# Fitting a nanobody to a plant C2 domain

The nanobody in this example covers a patch of β-strands on a C2 domain-containing protein from Pentapetalae, together with neighboring loops near the two ends of the target chain. Every structure and every effect on binding described here is computed, not measured.

Target sequence: MENILGLIKLRIKRGTNLKACDTRTSDPYVFVTMAEQKLKTGVVKDNINPEWNEELTLYVSDVNIPVHLTVSDKDTFTVDDSMGDAEIDLKPYLQCVKMNLSDLPDGHVIKRVQPDRTNCLAEESNCIWKNGKVTQEMSLRLRNVKSGEITVEIEWVNLPDSKGLSEIEF

Starting nanobody: QLQLVESGGGLVQAGGSMRLSCAASRNVNMVYSGWHRQAPGKQRELVAKILFSVIYYADSVKGRFTISRDNTKNTVYLQMNSLKVEDTAVYYCAAIAIEPMETYWGQGTQVTVSS

Computed backbone of the complex, before any changes:
């Protein structure tokens, strides 16, 4: 295992207006990859506006590797169909974490990240101070599909034996 | 709030063995379980860890120490064999619980290896 900088808690909250399947129910789940890590949520049956509210934990060895998410339609009898995909660029969030801030009021906005051609943000996403830590909620527009968004939230967790982000240049 | 309690430390002759235990105060899954130690005048250092399902050892203890976890007892162990005077330190357990995902430390247990 490489030199691990820390952990990301990735909360997969919900999908909105997901691609409807043809003649069968839409049973969406989220498949998450980051480098060699592979995780998935449970399936929400028959719902194109699912609420997973499931937390997945990733380790981070390289801040330049994005988190990749695919929303898939679970099918018992055929291969699962893609309902779109998105990526999370961790760097803007991790820049805020590296600041080692403290003593901020809940809800303080540290950084505003705008949608642009290089990311999957559907709207402005803020890195905020919440309960003593930096969090970022994101609405991600799914690619390779005509409709759908997913809402996720990330939070950094330090390892006791790691220097964390102290030596990382952004 | 989760508490970690170390036990099993004490005095042992060089070449001997000792087993440390770290019990969690409630039944919770751990992403990280680790043992750290701090000798007088030195910085705290990692001894061994379990991160997810992967085990790591410091080079100075590899082959002599074994970390293990008993999920039914919510306890992490450090089996220390072939102890050396240089292993003398306060040993701390650390854990990261999965919910809430926060880091917890024990109070420490003294291990003293006499020559």
């Amino acid at each position: 295992m490489e030199n691990i900088l820390g952990l990301i808690k990735l909360r997969i909250k919900r999908g909105t207006n997901l691609k409807a399947c043809d003649t069968r129910t839409s049973d969406p789940y989220v498949f998450v990859t980051m480098a060699e890590q592979k995780l998935k949520t449970g399936v929400v049956k028959d719902n194109i506006n699912p609420e997973w509210n499931e937390e997945l934990t990733l380790y981070v060895s390289d801040v330049n590797i994005p988190v990749h998410l695919t929303v898939s339609d679970k099918d018992t009898f055929t291969v699962d169909d893609s309902m779109g995909d998105a990526e999370i660029d961790l760097k803007p969030y991790l820049q805020c974490v590296k600041m080692n801030l403290s003593d901020l009021p809940d809800g303080h906005v540290i950084k505003r990240v705008q949608p642009d051609r290089t990311n999957c943000l559907a709207e402005e996403s803020n890195c905020i101070w919440k309960n003593g830590k930096v969090t970022q909620e994101m609405s991600l527009r799914l690619r390779n599909v005509k409709s759908g968004e997913i809402t996720v939230e990330i939070e950094w967790v330090n390892l006791p034996d790691s220097k964390g982000l102290s030596e990382i240049e952004f | 709030q989760l508490q970690l309690v170390e036990s099993g430390g004490g005095l042992v002759q060089a070449g001997g063995s000792m087993r440390l235990s770290c019990a969690a105060s409630r039944n919770v899954n751990m992403v990280y379980s680790g043992w750290h130690r701090q000798a007088p005048g030195k910085q705290r250092e990692l001894v061994a860890k379990i991160l997810f399902s992967v085990i790591y050892y410091a080079d100075s203890v590899k082959g002599r120490f074994t970390i293990s976890r008993d999920n039914t007892k919510n306890t992490v162990y450090l089996q220390m064999n072939s102890l050396k005077v240089e292993d003398t330190a306060v040993y701390y357990c650390a854990a990261i619980a999965i919910e809430p995902m926060e880091t917890y430390w024990g109070q420490g247990t003294q291990v003293t290896v006499s020559s």

Numbering is sequential along each chain and follows no antibody scheme. The target's strands present Leu7, Lys9, Glu55, Thr57, Tyr59 and Val157 to the binder's CDR2 and CDR3. Its N-terminal segment offers Met1 and Ile4, and its C-terminal loop offers Leu159, Pro160 and Asp161. Each candidate is compared with the parent sequence, meaning the best design so far.

## The strands and their flanking loops

The combination p.Tyr32Ile/p.Glu99Lys/p.Met101Val is expected to weaken binding greatly. In the parent sequence, Tyr32 rests against target Pro160 and hydrogen-bonds to Asp161, while binder Met101 lies across target Lys9, Thr57 and Val157. Reversing the charge at binder position 99 might relieve repulsion from target Glu55, but the other edits remove a hydroxyl and shorten both side chains. No reliable complex emerges to show which change matters, and the candidate is dropped.

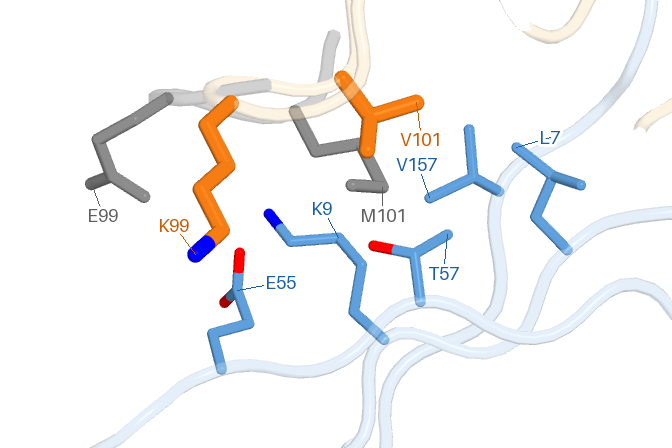
Edits p.Glu99Lys/p.Met101Val near target Lys9, Glu55, Thr57 and Val157, with old side chains gray, new ones orange and target residues blue. Only one of the repeated predictions is pictured each time, with dashes for its possible hydrogen bonds; some don't hold up in repeat predictions, and the text doesn't count them.

In the model, p.Tyr32Leu/p.Leu51Tyr/p.Met101Thr renders the binder far less sticky toward the target. Besides altering positions 32 and 101 again, it puts a polar-tipped ring where binder Leu51 meets target Ile4 and Leu159. Crowding is plausible, but the binder cannot be placed with confidence. The parent sequence stands.

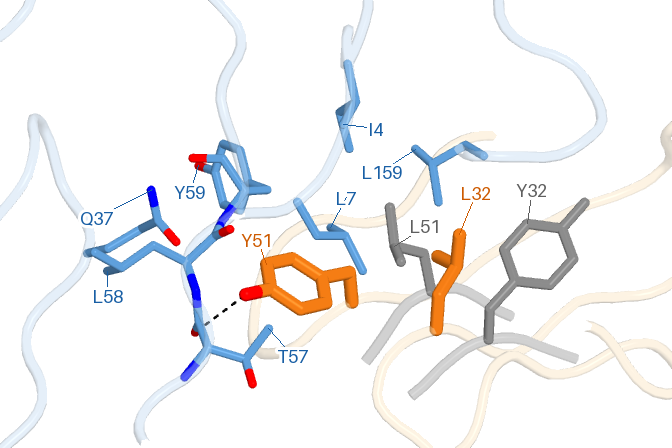
Edits p.Tyr32Leu/p.Leu51Tyr, with target Ile4, Leu7, Tyr59 and Leu159.

The prediction is that p.Val54Ile/p.Ile98Leu/p.Met101Val weakens binding. Binder Val101 still reaches target Lys9 and Val157 but misses Thr57, which the new Leu98 only grazes. Binder Ile54 has less contact with target Met1 than valine has, and binder Tyr56 loses its hydrogen bond to the Met1 backbone. These small losses may add up, and none of the edits is kept.

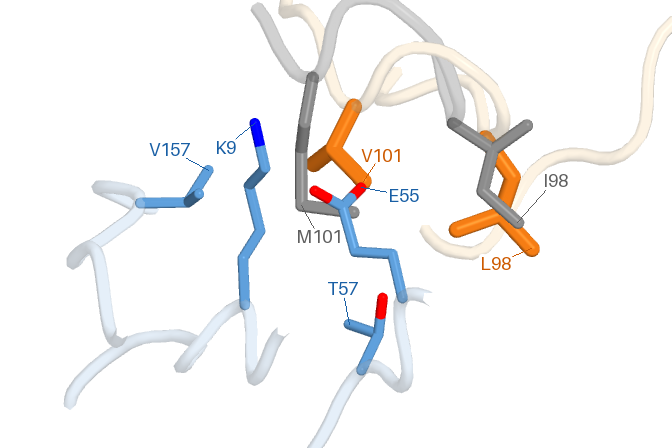
Edits p.Ile98Leu/p.Met101Val, with target Lys9, Glu55, Thr57 and Val157.

If p.Leu51Trp/p.Ala94Ser/p.Ile96Leu is engineered into the binder, the target is predicted to find it a much looser partner. The replaced residues all make nonpolar contacts: Leu51 with target Ile4 and Leu159, Ala94 with target Pro160, and Ile96 with target Val157 and Leu159. Added bulk, polarity or altered branching could each spoil that fit, and there is no dependable structure to decide among them. The candidate is set aside.

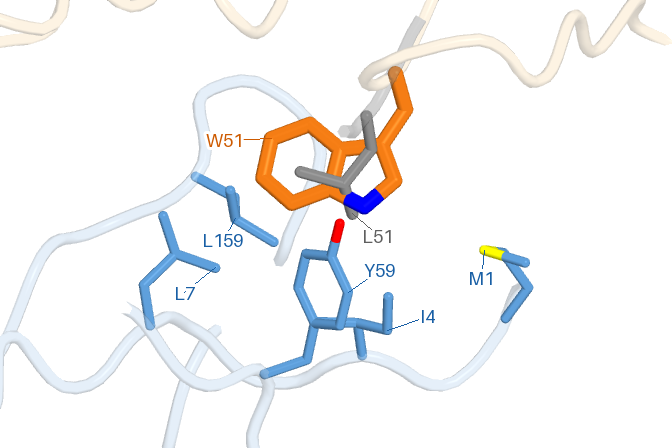
Edit p.Leu51Trp, with target Met1, Ile4, Leu7, Tyr59 and Leu159.

## CDR2, the target's N terminus and target Tyr59

The edit p.Tyr56Thr is expected to leave binding about as it is. Binder Tyr56 leans on target Met1 and hydrogen-bonds to its backbone, whereas the shorter threonine scarcely reaches it. That interaction therefore seems to contribute little, perhaps because chain ends tend to be mobile. Tyrosine stays in the parent sequence.

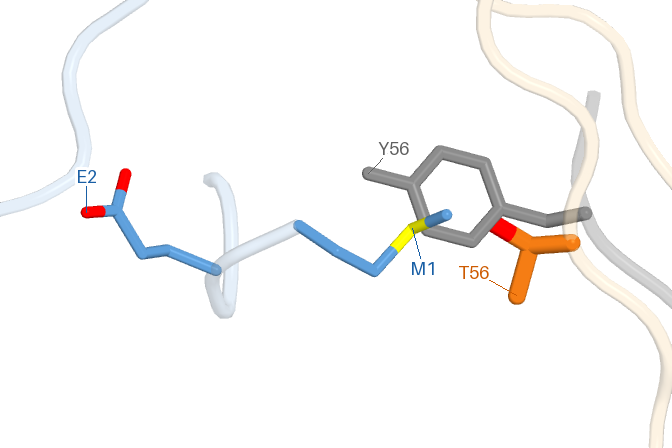
Edit p.Tyr56Thr beside target Met1 and Glu2.

As modelled, p.Val54Leu makes the binder stickier toward the target. Valine at this CDR2 position touches target Met1, while leucine, one carbon longer, settles against target Tyr59. An aromatic ring held on a strand probably makes a firmer hydrophobic partner than a terminal residue does. The gain comes even though binder Phe52 leaves target Leu7 and binder Tyr56 loses its hydrogen bond. This candidate becomes the parent sequence.

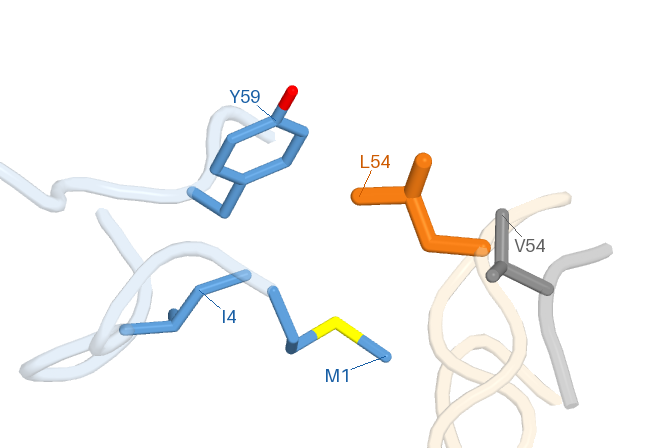
Edit p.Val54Leu, with target Met1, Ile4 and Tyr59.

The calculation suggests that p.Phe52Leu strengthens binding. Binder Phe52 now lies over target Thr57, Leu58 and Tyr59, and leucine retains Thr57 and Tyr59. Binder Met101 also loses touch with target Thr57, so the contacts alone do not explain the gain. A smaller, more flexible side chain may simply sit more comfortably on this strand. Leu52 is carried forward with Leu54.

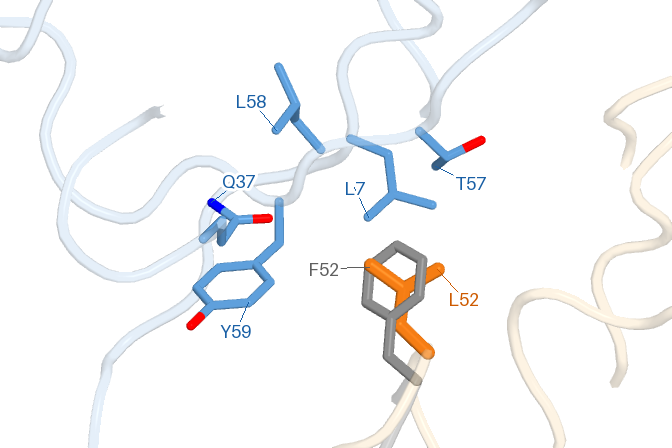
Edit p.Phe52Leu over target Thr57, Leu58 and Tyr59.

With p.Leu51Val built in, the target is predicted to find the binder an essentially unchanged partner. Binder Leu51 spans target Ile4, Leu7 and Leu159, but valine reaches only Ile4. CDR1 appears to compensate: its Val31 now meets target Leu7 and Thr57, and its Tyr32 meets target Leu159. The parent sequence keeps leucine.

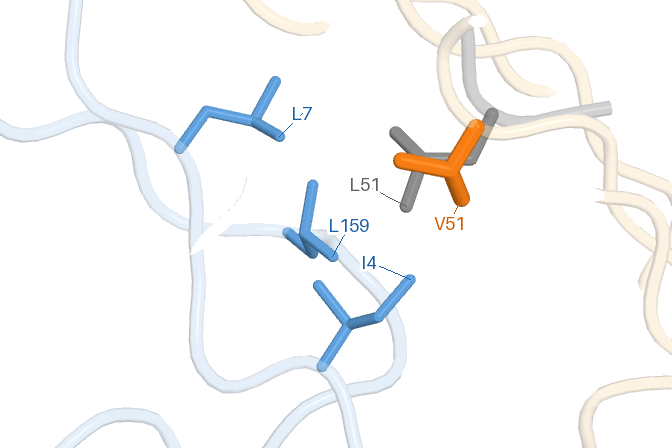
Edit p.Leu51Val, with target Ile4, Leu7 and Leu159.

The combination p.Leu51Val/p.Leu54Val/p.Tyr56Ile is expected to make little difference to binding. All the new side chains touch target Ile4. Binder Val51 gives up target Leu7 to binder Val31, while positions 54 and 56 keep target Tyr59 and Met1, respectively. Elsewhere, binder Leu52 gains target Leu58 and binder His36 loses target Pro160. This hydrophobic patch seems to accept several aliphatic arrangements, and the parent sequence is retained.

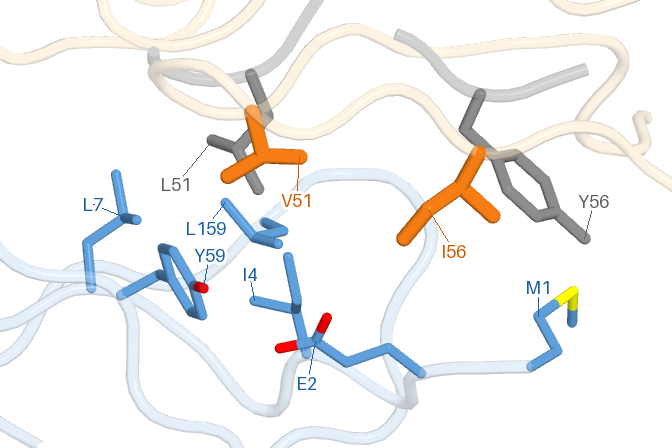
Edits p.Leu51Val/p.Tyr56Ile, with target Met1, Ile4, Leu7 and Leu159.

In the model, p.Tyr56Phe leaves the binder about as sticky as before. Either ring lies against target Met1. The tyrosine in the parent sequence no longer makes a hydrogen bond there, which may be why its hydroxyl is dispensable. The candidate is not adopted.

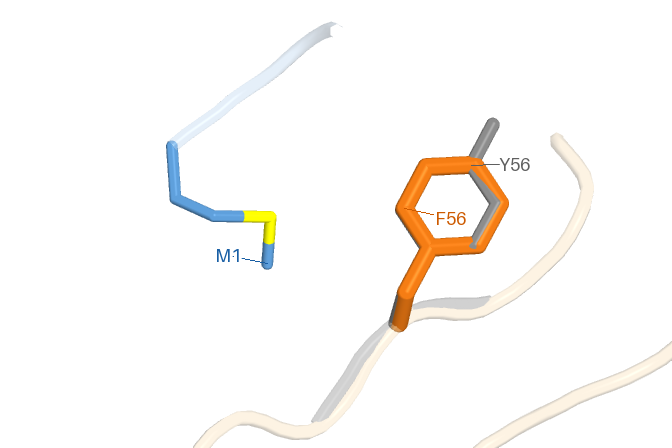
Edit p.Tyr56Phe beside target Met1.

The prediction for p.Leu52Ile is weaker binding. Binder Leu52 contacts target Thr57 and Tyr59, whereas isoleucine holds only Tyr59. The side chains are isomers, so shape is the likely cause: branching next to the backbone may keep isoleucine from lying across the strand. Leucine stays.

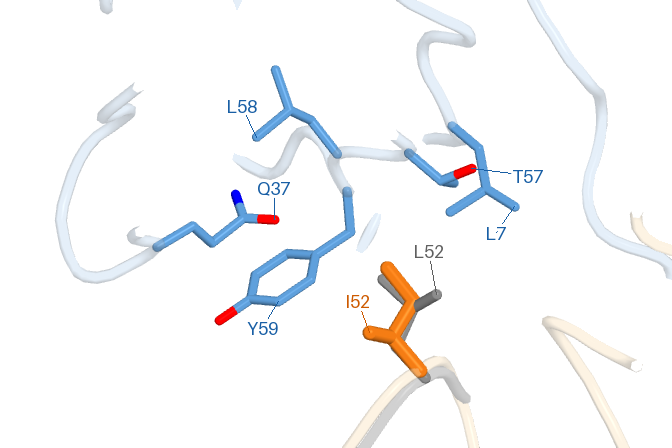
Edit p.Leu52Ile near target Thr57, Leu58 and Tyr59.

## The loops at both ends of the target

If p.Tyr32Asp/p.Leu51Lys/p.Leu54Gly is introduced, the target is expected to find the binder a far looser partner. No trustworthy complex is obtained, so any explanation rests on the parent structure. There, binder Asp32 would face the like charge of target Asp161, and binder Lys51 would bring a charge among target Ile4, Leu7 and Leu159. Glycine would offer target Tyr59 no side chain at all. Any of these could be costly, and all are discarded.

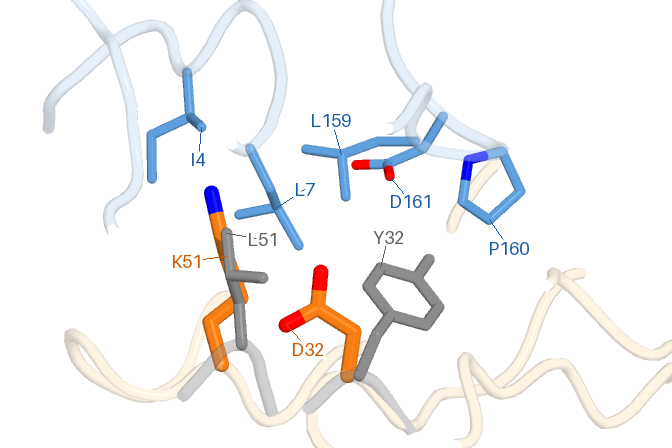
Edits p.Tyr32Asp/p.Leu51Lys laid onto the parent's pose, with target Ile4, Leu7, Leu159, Pro160 and Asp161.

The combination p.Tyr56Phe/p.Ala97Pro/p.Ile98Lys is expected to improve binding. The binder's ring at position 56 now covers target Glu2 and Ile4 as well as Met1. In CDR3, neither Ala97 nor Ile98 has a lasting target contact. Pro97 has none either but may stiffen the loop, while Lys98 brushes the oppositely charged target Glu55. Binder Met101 regains target Thr57, and binder Ile96 loses target Val157. Since p.Tyr56Phe alone is neutral, the CDR3 edits probably contribute, though their roles cannot be separated. All three enter the parent sequence.

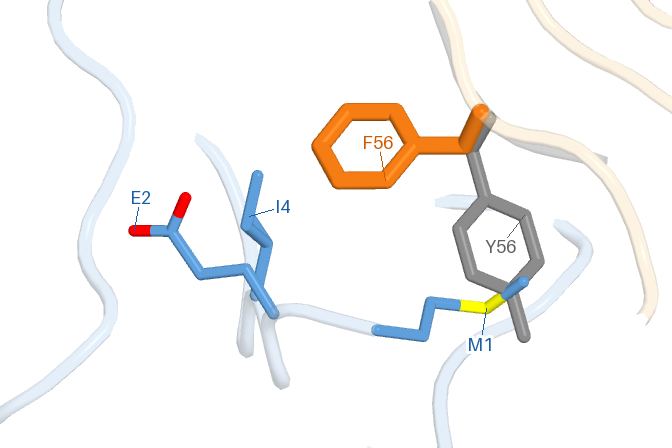
Edit p.Tyr56Phe, with target Met1, Glu2 and Ile4.

As computed, p.Tyr32Met renders the binder less sticky toward the target. Methionine preserves this CDR1 position's nonpolar contact with target Pro160, but it neither touches Asp161 nor has a side-chain donor for the hydrogen bond. Hydrophobic contact alone appears insufficient, and Tyr32 is retained.

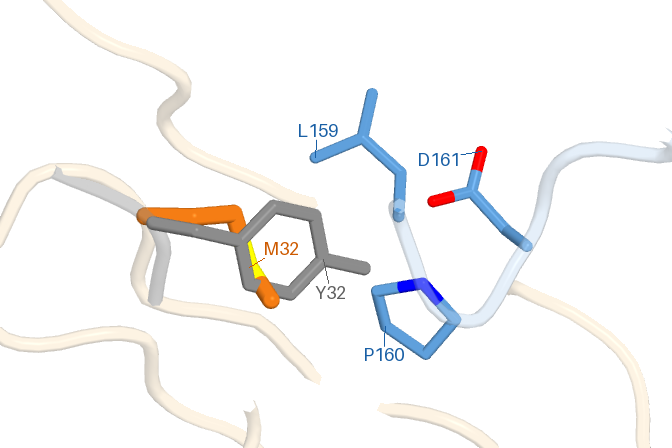
Edit p.Tyr32Met beside target Leu159, Pro160 and Asp161.

The calculation suggests that p.Met30Leu/p.Leu54Val/p.Lys98Leu weakens binding. Binder position 30 has no stable target contact before or after. Binder Val54 falls short of target Tyr59, and binder Leu98 gives up lysine's glancing contact with target Glu55. Binder Met101 loses target Thr57, and a new salt bridge from binder Glu99 to target Lys9 apparently fails to compensate. The result agrees with the earlier benefit of Leu54 without isolating it. The parent sequence stands.

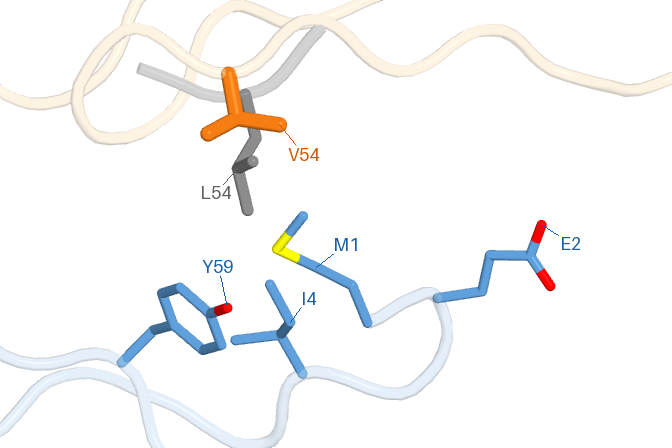
Edit p.Leu54Val, with target Met1, Glu2, Ile4 and Tyr59.

If p.Tyr32Gln is engineered in, the target is predicted to find the binder a looser partner. Glutamine keeps the hydrogen bond to target Asp161 but loses the ring's snug fit against Pro160 and Asp161. Binder Leu51 and Leu52 also slip away from target Leu159 and Tyr59, respectively. Together with the methionine result, this suggests that tyrosine serves as both a broad surface and a hydrogen-bond donor. The edit is not kept.

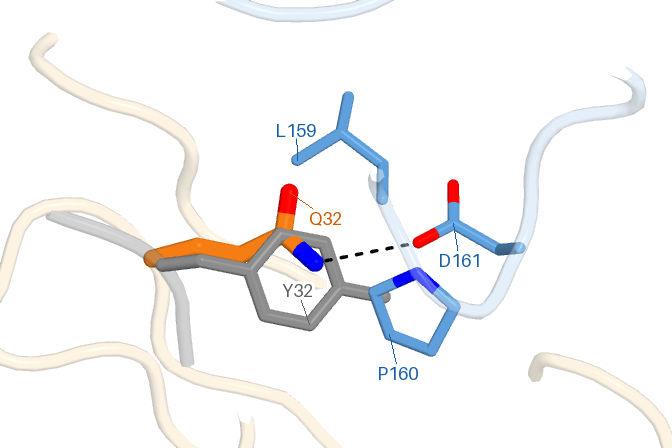
Edit p.Tyr32Gln beside target Leu159, Pro160 and Asp161.

## The interface as a whole

The best design carries p.Phe52Leu/p.Val54Leu/p.Tyr56Phe/p.Ala97Pro/p.Ile98Lys. It is predicted to bind far better than the starting nanobody, and its interface is modelled with confidence.

Final nanobody: QLQLVESGGGLVQAGGSMRLSCAASRNVNMVYSGWHRQAPGKQRELVAKILLSLIFYADSVKGRFTISRDNTKNTVYLQMNSLKVEDTAVYYCAAIPKEPMETYWGQGTQVTVSS

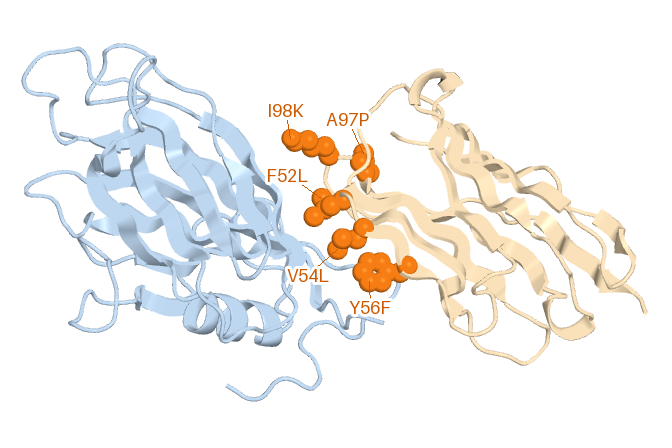
The final complex, with the target pale blue, the binder pale orange and side chains that differ from the start as orange spheres.

At the target's C-terminal loop, the predictions favor tyrosine at binder position 32, where it both covers target Pro160 and hydrogen-bonds to Asp161. The binder's His36, Thr103 and Trp105 also meet that proline, while its Leu46 touches the aspartate and its Lys49 forms a salt bridge with it. These supporting positions remain untested by edits.

Across the strands and the N terminus, the predictions favor a hydrophobic CDR2. Leucines at binder positions 52 and 54 suit the surface around target Thr57 and Tyr59. Position 51 accepts leucine or valine against target Ile4, and position 56 is tolerant, with no apparent need for a hydrogen bond. Binder Phe56, Pro97 and Lys98 are favored as a group. Binder Met101 spans target Lys9, Thr57 and Val157 and seems worth keeping, although it is only ever replaced alongside other edits.

The predictions disfavor phenylalanine or isoleucine at binder position 52, and side chains at position 32 that do only half of tyrosine's job. The largest predicted losses come from changing several interface residues at once, in combinations that remove Tyr32 or put a bulky or charged residue at position 51.